Biochemist: The target is a DUF3303 domain-containing protein: MPYLLVNIYFPPHKGQEIGKKTLEVFQKFPEDPSIAKRVLQGAVMRTKNGILSMSVSEIPEGKLEEAIDRTNELLDAFSEIEGVNAEVLTVATLVEAMEMIGLKMPS

The starting binder is an antibody Fv, numbered sequentially along each chain: VH: QVQLQQSGPRLVRPSQTLSLTCAISGDSIGAGLNLWSWIRQSPSRGLEWLGRTLVFLKPRNKYAVSVESRITVNPDTSRNQFTLQLNSVTPEDTALYYCARHSLVRTRGYDRDYWGQGTLVTVSS VL: QSALTQPASVSGSPGQSITISCTGTSSDVRLLKNVHWYQQHPDKAPKVLLYEVNKRASGVSSRFSGSKSGNTASLTISGLQAEDQADYHCQSSDSNYRGVFGGGTKLTVL

Structure prediction before any mutation:
Amino acid sequence: MPYLLVNIYFPPHKGQEIGKKTLEVFQKFPEDPSIAKRVLQGAVMRTKNGILSMSVSEIPEGKLEEAIDRTNELLDAFSEIEGVNAEVLTVATLVEAMEMIGLKMPS
Amino acid sequence: QVQLQQSGPRLVRPSQTLSLTCAISGDSIGAGLNLWSWIRQSPSRGLEWLGRTLVFLKPRNKYAVSVESRITVNPDTSRNQFTLQLNSVTPEDTALYYCARHSLVRTRGYDRDYWGQGTLVTVSS
Amino acid sequence: QSALTQPASVSGSPGQSITISCTGTSSDVRLLKNVHWYQQHPDKAPKVLLYEVNKRASGVSSRFSGSKSGNTASLTISGLQAEDQADYHCQSSDSNYRGVFGGGTKLTVL
Repeated sequence: MPYLLVNIYFPPHKGQEIGKKTLEVFQKFPEDPSIAKRVLQGAVMRTKNGILSMSVSEIPEGKLEEAIDRTNELLDAFSEIEGVNAEVLTVATLVEAMEMIGLKMPS
Repeated sequence: QVQLQQSGPRLVRPSQTLSLTCAISGDSIGAGLNLWSWIRQSPSRGLEWLGRTLVFLKPRNKYAVSVESRITVNPDTSRNQFTLQLNSVTPEDTALYYCARHSLVRTRGYDRDYWGQGTLVTVSS
Repeated sequence: QSALTQPASVSGSPGQSITISCTGTSSDVRLLKNVHWYQQHPDKAPKVLLYEVNKRASGVSSRFSGSKSGNTASLTISGLQAEDQADYHCQSSDSNYRGVFGGGTKLTVL
């Protein structure tokens, strides 16, 4: 069961514009746990390259393409804002990583 | 800088299995959110998408309905390649076969895809 | 079975504008959501021109544009040039995320 990480980087002076866009996006793309279940939503920190907003979703088996389609549409809304960059990543849990090398985590 | 290099036989007899290999350099088949696809082209059918693999933890494959009973796409992460196997071929499977990489995520260069050089496979007795 | 239908051939004179259509069936709601266009010259692999209906690939001239209306996507080439003579393919994916190519269109520059 993959996790999808969405990182959005933006300039600090764009914070109000990003905030308003985020409200629009949440209304247009409400959580649908059958496609992607929110684990962490919009955790923010300052970095040397601007403000980072991090989101993590758990993706049900067989839903990866649908989740990425929805993520692409969501990120299109933010692309209207100058200076915004985004990346989308998949990650394995420690349990999954251990299983790939033939080891099993204690329960 | 990403390159896809195809190899495999150019002549296959009817009822045998067509097997082609696509070797990847400049990228890793198990990294990122990429679709590693096989596509063929013939004068009668044009471009025909056959199938693809998406590799994360395990292969996630999709195949065209027209060939799904006969096709297998196998990724090999240790050799950084993927193969096409098409069983029980007939002369209708004669075509120019391409492998390709397409990004599933638009922010990673959806405007750049990578194609192999093409392999003309003839199915004939 | 869902399909993308293109005209078999289109022709135009240098300097004119031409349009190539790509029509999907109404039974698959995803088939025309994100249409891509490829150009293919003889003996070469297809090369992406447009993606996601109307976005140009890197290095592609603004003479190439795309649009969608209803169940039809369109590729328009303005200011037609001799080197535009090639095969053009539309591509999308269906509701099961299987790839689909149109039948292809041969463009002849007169």

What is the site like?

Structural biologist: Acidic helices lie beside strands that offer hydrophobic side chains and accessible backbone. All structures and binding effects here come from a prediction model rather than laboratory tests.

Biochemist: Heavy-chain L54 rests on target L64, while heavy-chain R60 and R108 only graze the site. Is L54V/R60I/R108E a stronger or weaker binder than the start?

Structural biologist: Weaker, as predicted. V54 and I60 just brush target L64, E108 has no lasting contact, and heavy-chain K58 loses its salt bridge to target E61. Any of the three could be responsible.

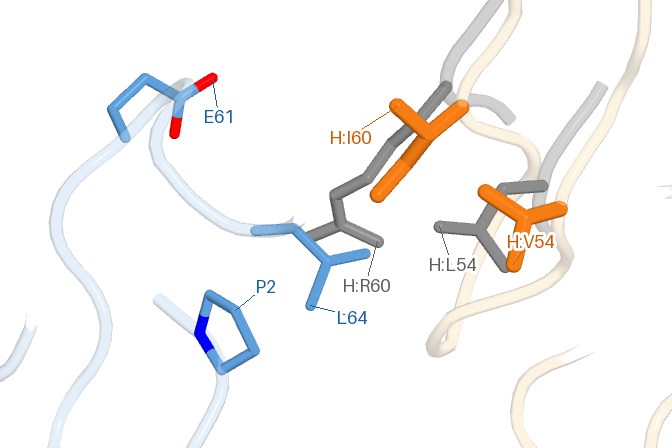
Heavy-chain L54V/R60I near target P2, E61 and L64, with old side chains gray, new ones orange and target residues blue. Dashes in these pictures mark polar contacts in a single prediction; some don't hold up in repeat predictions, and the text doesn't count them.

Biochemist: Light-chain Y97 lies against target E65, E66 and D69, hydrogen-bonding to D69. Would you call Y97I stronger or weaker?

Structural biologist: Weaker in the model, with no reliable pose. Perhaps isoleucine cannot cover that helix as a flat ring does.

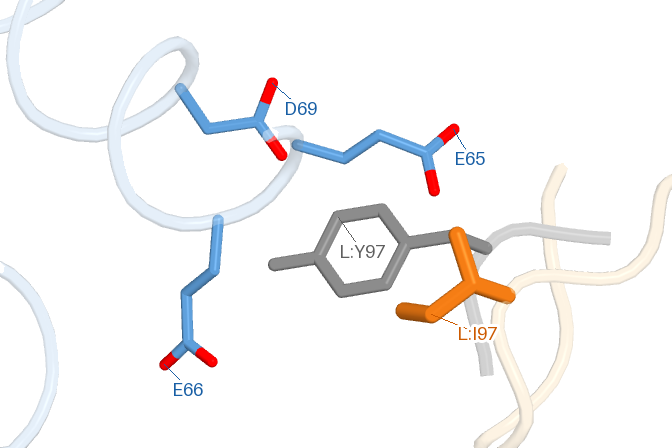
Light-chain Y97I near target E65, E66 and D69.

Biochemist: Heavy-chain L33 touches target I68, V88 and T90; heavy-chain R52 pairs with target E65; and heavy-chain F56 covers target P2 and T90 through A92. How does L33V/R52F/F56W look?

Structural biologist: Very poor: predicted binding deteriorates sharply. Phenylalanine cannot keep the salt bridge, but the pose is too uncertain to assign blame.

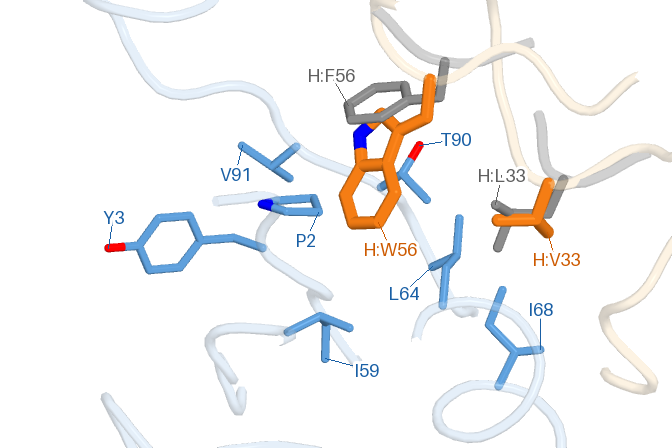
Heavy-chain L33V/F56W near target P2, I68 and T90.

Biochemist: Heavy-chain R106 hydrogen-bonds to target N72 and pairs with D76. Would heavy-chain L33Y/R106H with light-chain Y97H, which also replaces two packing residues we've met, loosen the hold?

Structural biologist: Yes, the modelled hold loosens greatly. No dependable pose emerges to explain why.

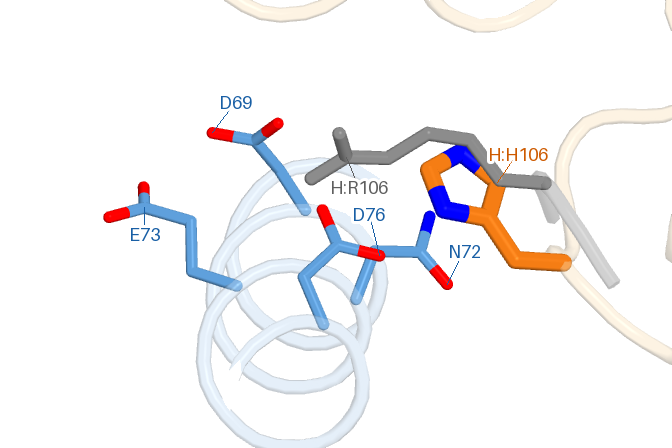
Heavy-chain R106H near target N72 and D76.

Biochemist: Heavy-chain V105, like L33, touches target V88. Does heavy-chain L33F/V105L with light-chain Y97G weaken or strengthen binding?

Structural biologist: It weakens predicted binding. F33 adds target L4 and L89, and L105 adds I68, but G97 hardly reaches target E65. Losing the tyrosine ring may outweigh the extra packing.

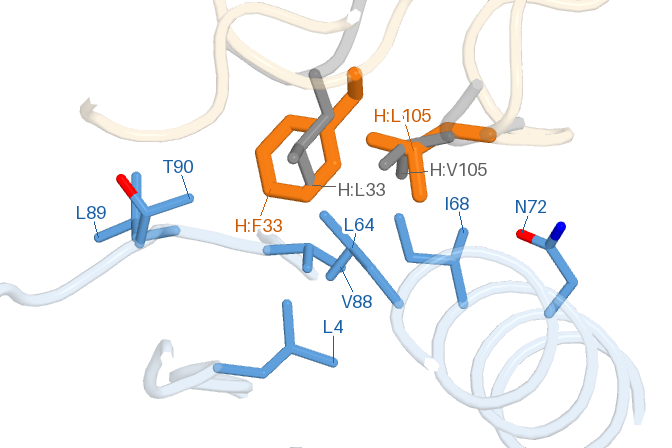
Heavy-chain L33F/V105L near target L4, I68, V88 and L89.

Biochemist: Heavy-chain R106D reverses the charge paired with target D76. Is that variant stronger or weaker?

Structural biologist: Neither; it is predicted to be about on par with the start, still our running best. D106 now faces a like charge, suggesting that the salt bridge contributes little.

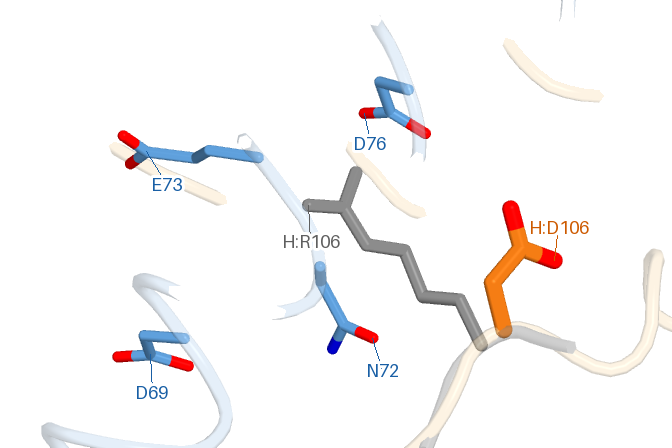
Heavy-chain R106D near target N72 and D76.

Biochemist: Heavy-chain T107 just brushes target A86. Would you call T107I stronger or weaker?

Structural biologist: Stronger in the model, so it becomes the running best. I107 nestles against target L75 and A86, and heavy-chain Y110 gains a hydrogen bond to the target's V88 backbone. Replacing a hydroxyl with more hydrocarbon probably suits this nonpolar patch.

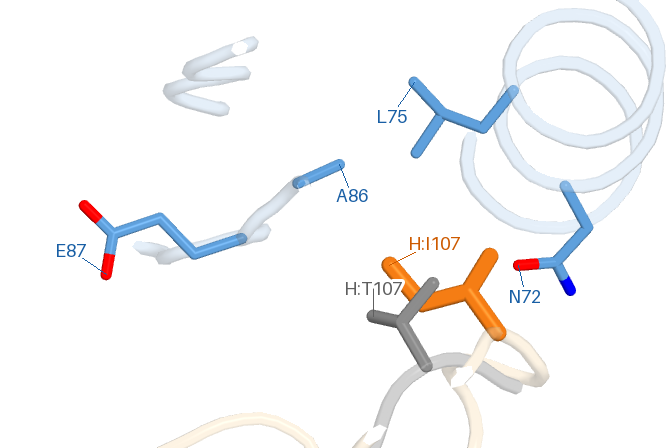
Heavy-chain T107I near target L75 and A86.

Biochemist: Next is heavy-chain F56H/R60L with light-chain N34D/Y97K. F56 covers the target's strands, R60 skims its P2, N34 skims its D69, and Y97 now rests on its E65 and E66. How does that look?

Structural biologist: Poor, with a large predicted loss. H56 hydrogen-bonds to target T90 but leaves V91 and A92. K97 pairs with target D69, while D34 puts a like charge beside it. Lost packing and repulsion may outweigh the new bonds.

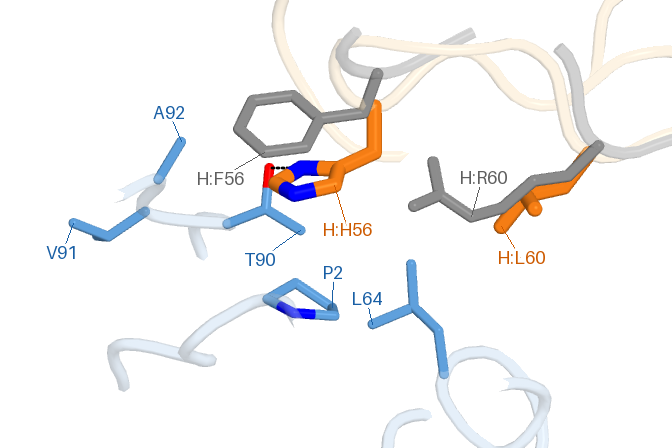
Heavy-chain F56H/R60L near target P2, L64 and T90.

Biochemist: Heavy-chain L104 touches target E65 and I68, and both it and heavy-chain R106 bond through their backbones to target N72. Would heavy-chain L104M/R106H with light-chain Y97F loosen the hold?

Structural biologist: No, the predicted hold tightens, and all three join the running best. M104 and F97 keep their predecessors' contacts, while H106 keeps the backbone bond and adds packing against target N72. The tyrosine hydroxyl seems dispensable, though no mutation can take sole credit.

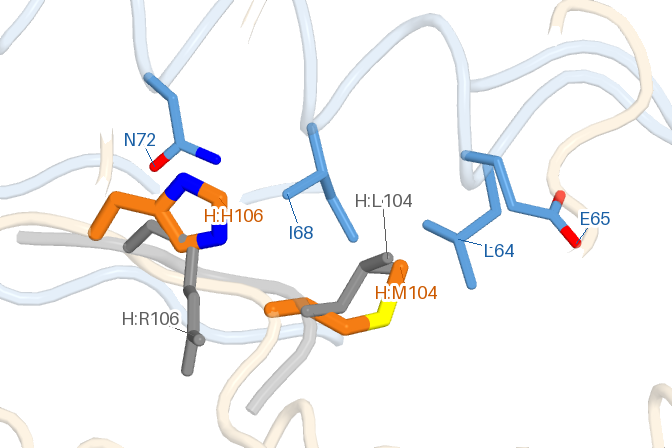
Heavy-chain L104M/R106H near target E65, I68 and N72.

Biochemist: Take heavy-chain L57I/Y110S with light-chain K33E/F97I. L57 touches target A92, E96 and M100; Y110 holds target E87 and V88; K33 pairs with target D69 and E73; F97 covers target E65 and E66. Does binding weaken or strengthen?

Structural biologist: It weakens greatly in the prediction, leaving no trustworthy pose. Removing two rings and facing acids with a glutamate are plausible causes.

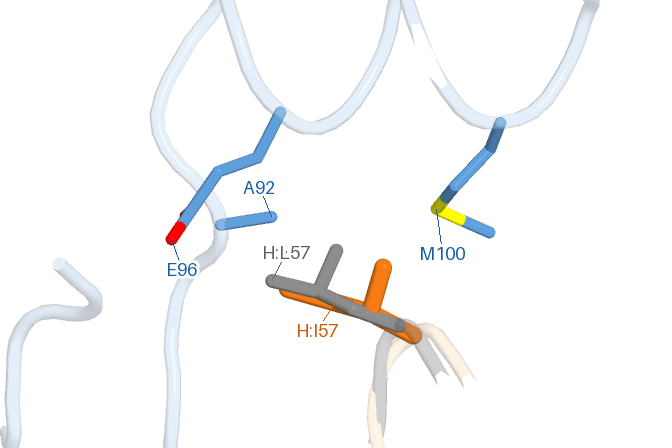
Heavy-chain L57I near target A92, E96 and M100.

Biochemist: Heavy-chain A31N/L57K/R60D/S103N changes that leucine again. A31 and S103 have no stable contacts, and R60 grazes target E61 and L64. Is it stronger or weaker than the running best?

Structural biologist: Stronger, as modelled, and all four carry forward. K57 forms a salt bridge with target E96, and N31 a backbone hydrogen bond with target T90. D60 merely skims target G62, and N103 stays unengaged. The two new bonds may explain the gain, but neither is isolated.

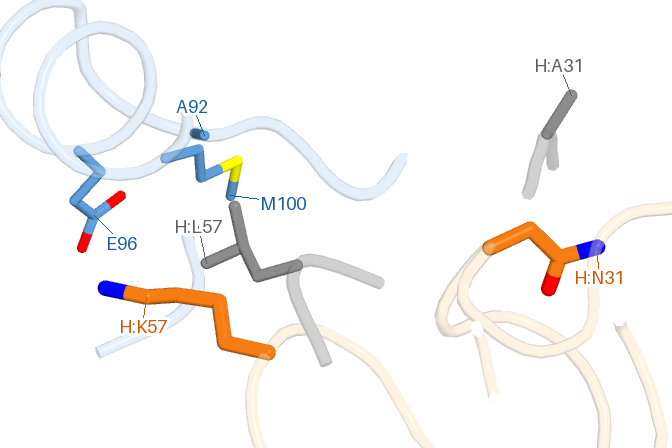
Heavy-chain A31N/L57K near target A92, E96 and M100.

Biochemist: Heavy-chain G32 lightly touches target L64, I68 and T90. Would you call G32Y stronger or weaker?

Structural biologist: Weaker, by prediction. Y32 leans on target T90, but heavy-chain N31 loses its bond there and heavy-chain F56 its packing on that residue. The ring probably crowds its neighbours.

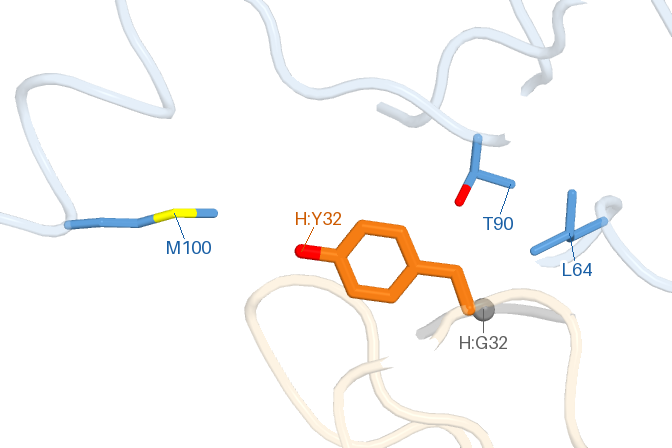
Heavy-chain G32Y near target L64, T90 and M100.

Biochemist: How does heavy-chain M104Q/V105W/R108Y look? M104 sits on target E65 and I68, V105 on target V88, and R108 now hydrogen-bonds to target N85.

Structural biologist: Poor; computed binding falls steeply. Q104 adds a bond to the target's E65 backbone, and both rings spread along its strand. However, heavy-chain H106 loses target N72, and heavy-chain I107 shifts off target A86. The added bulk may unseat the loop.

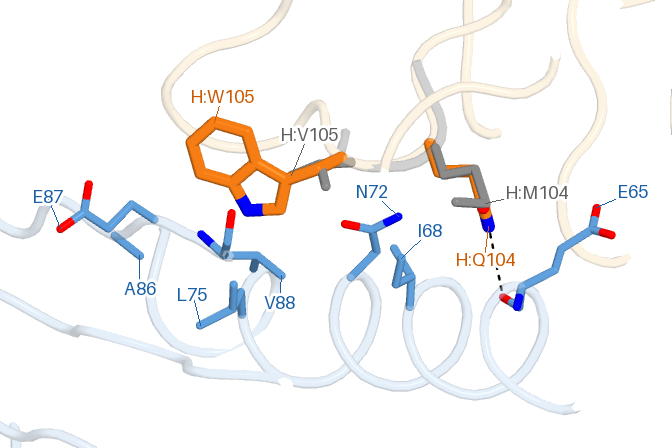
Heavy-chain M104Q/V105W near target E65, I68 and V88.

Biochemist: Light-chain E52 sits near the like charge of target D76. Would E52I loosen the hold?

Structural biologist: No, the expected hold is about unchanged, so E52 stays. I52 makes no lasting contact, and heavy-chain Y110 loses its packing on target E87. That repulsion apparently costs little.

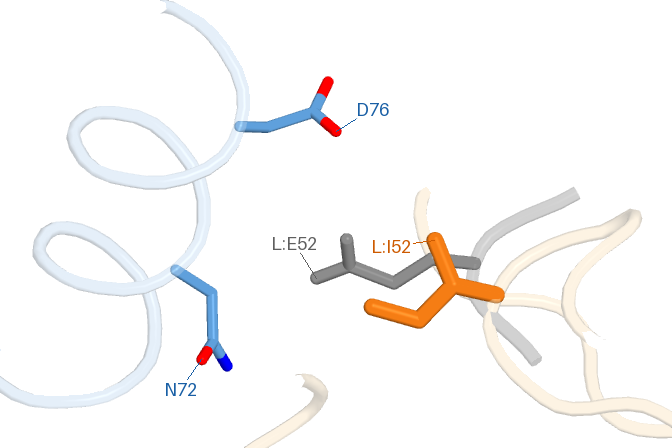
Light-chain E52I near target N72 and D76.

Biochemist: Heavy-chain F56Y/M104R/R108P/Y110G replaces residues touching target A92, I68, N85 and E87, respectively. Does it weaken or strengthen binding?

Structural biologist: It greatly weakens predicted binding. Y56 bonds to the target's V91 backbone but packs less, and R104 trades its packing for a salt bridge with target D69. P108 scarcely reaches target N85, and G110 loses contact. The polar gains probably cannot repay the lost packing.

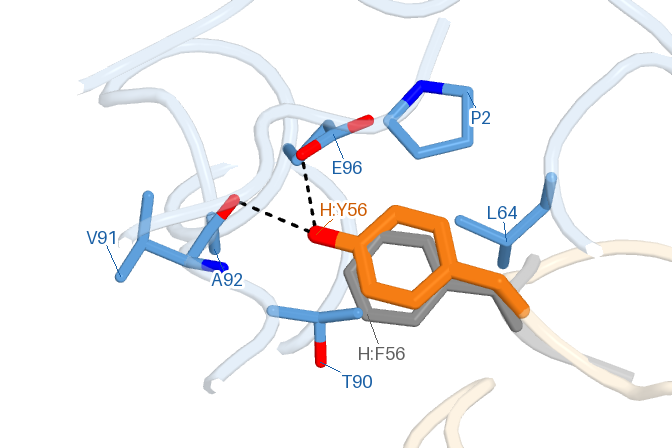
Heavy-chain F56Y near target P2, T90, V91 and A92.

Biochemist: Heavy-chain N31F/F56Y/M104R/Y110D revisits three of those positions, plus the residue bonded to target T90. Is it stronger or weaker than the running best?

Structural biologist: Far weaker in the model. F31 keeps the backbone bond and adds target A92 and M100, Y56 bonds to target V91 and E96, and R104 pairs with target E65 and D69. Yet the methionine's packing is gone and D110 has no stable contact. Those losses recur from the previous variant and may be the cause.

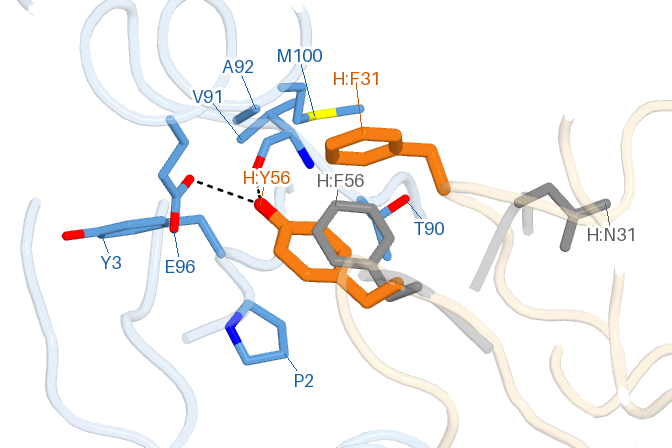
Heavy-chain N31F/F56Y near target T90, V91, E96 and M100.

Biochemist: Which design is best overall?

Structural biologist: The one carrying heavy-chain A31N/L57K/R60D/S103N/L104M/R106H/T107I and light-chain Y97F, predicted to bind far better than the start: VH: QVQLQQSGPRLVRPSQTLSLTCAISGDSIGNGLNLWSWIRQSPSRGLEWLGRTLVFKKPDNKYAVSVESRITVNPDTSRNQFTLQLNSVTPEDTALYYCARHNMVHIRGYDRDYWGQGTLVTVSS VL: QSALTQPASVSGSPGQSITISCTGTSSDVRLLKNVHWYQQHPDKAPKVLLYEVNKRASGVSSRFSGSKSGNTASLTISGLQAEDQADYHCQSSDSNFRGVFGGGTKLTVL

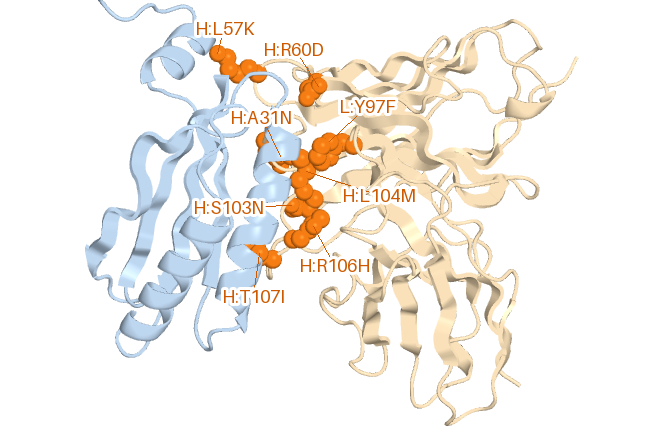
The final complex, with the target pale blue, the binder pale orange and side chains that differ from the start as orange spheres.

Biochemist: So what does this target want from a binder?

Structural biologist: The predictions favor nonpolar packing bordered by positive charge. The clearest gain is heavy-chain I107 against target L75 and A86. Light-chain 97 prefers phenylalanine or tyrosine over target E65 and E66. With less certainty, since the mutations come in groups, the heavy chain does best with phenylalanine at 56 and tyrosine at 110 on the strands, and methionine or leucine at 104 against target I68.

Around these, the favored design pairs heavy-chain R52 and K57 with target E65 and E96, and light-chain R30 and K33 with the target's D69 and E73 patch. Matching the charge of target D76 seems to matter little. The predictions argue against bulk at heavy-chain 32, large rings together at heavy-chain 105 and 108, acids facing target D69, and giving up packing for an extra polar bond.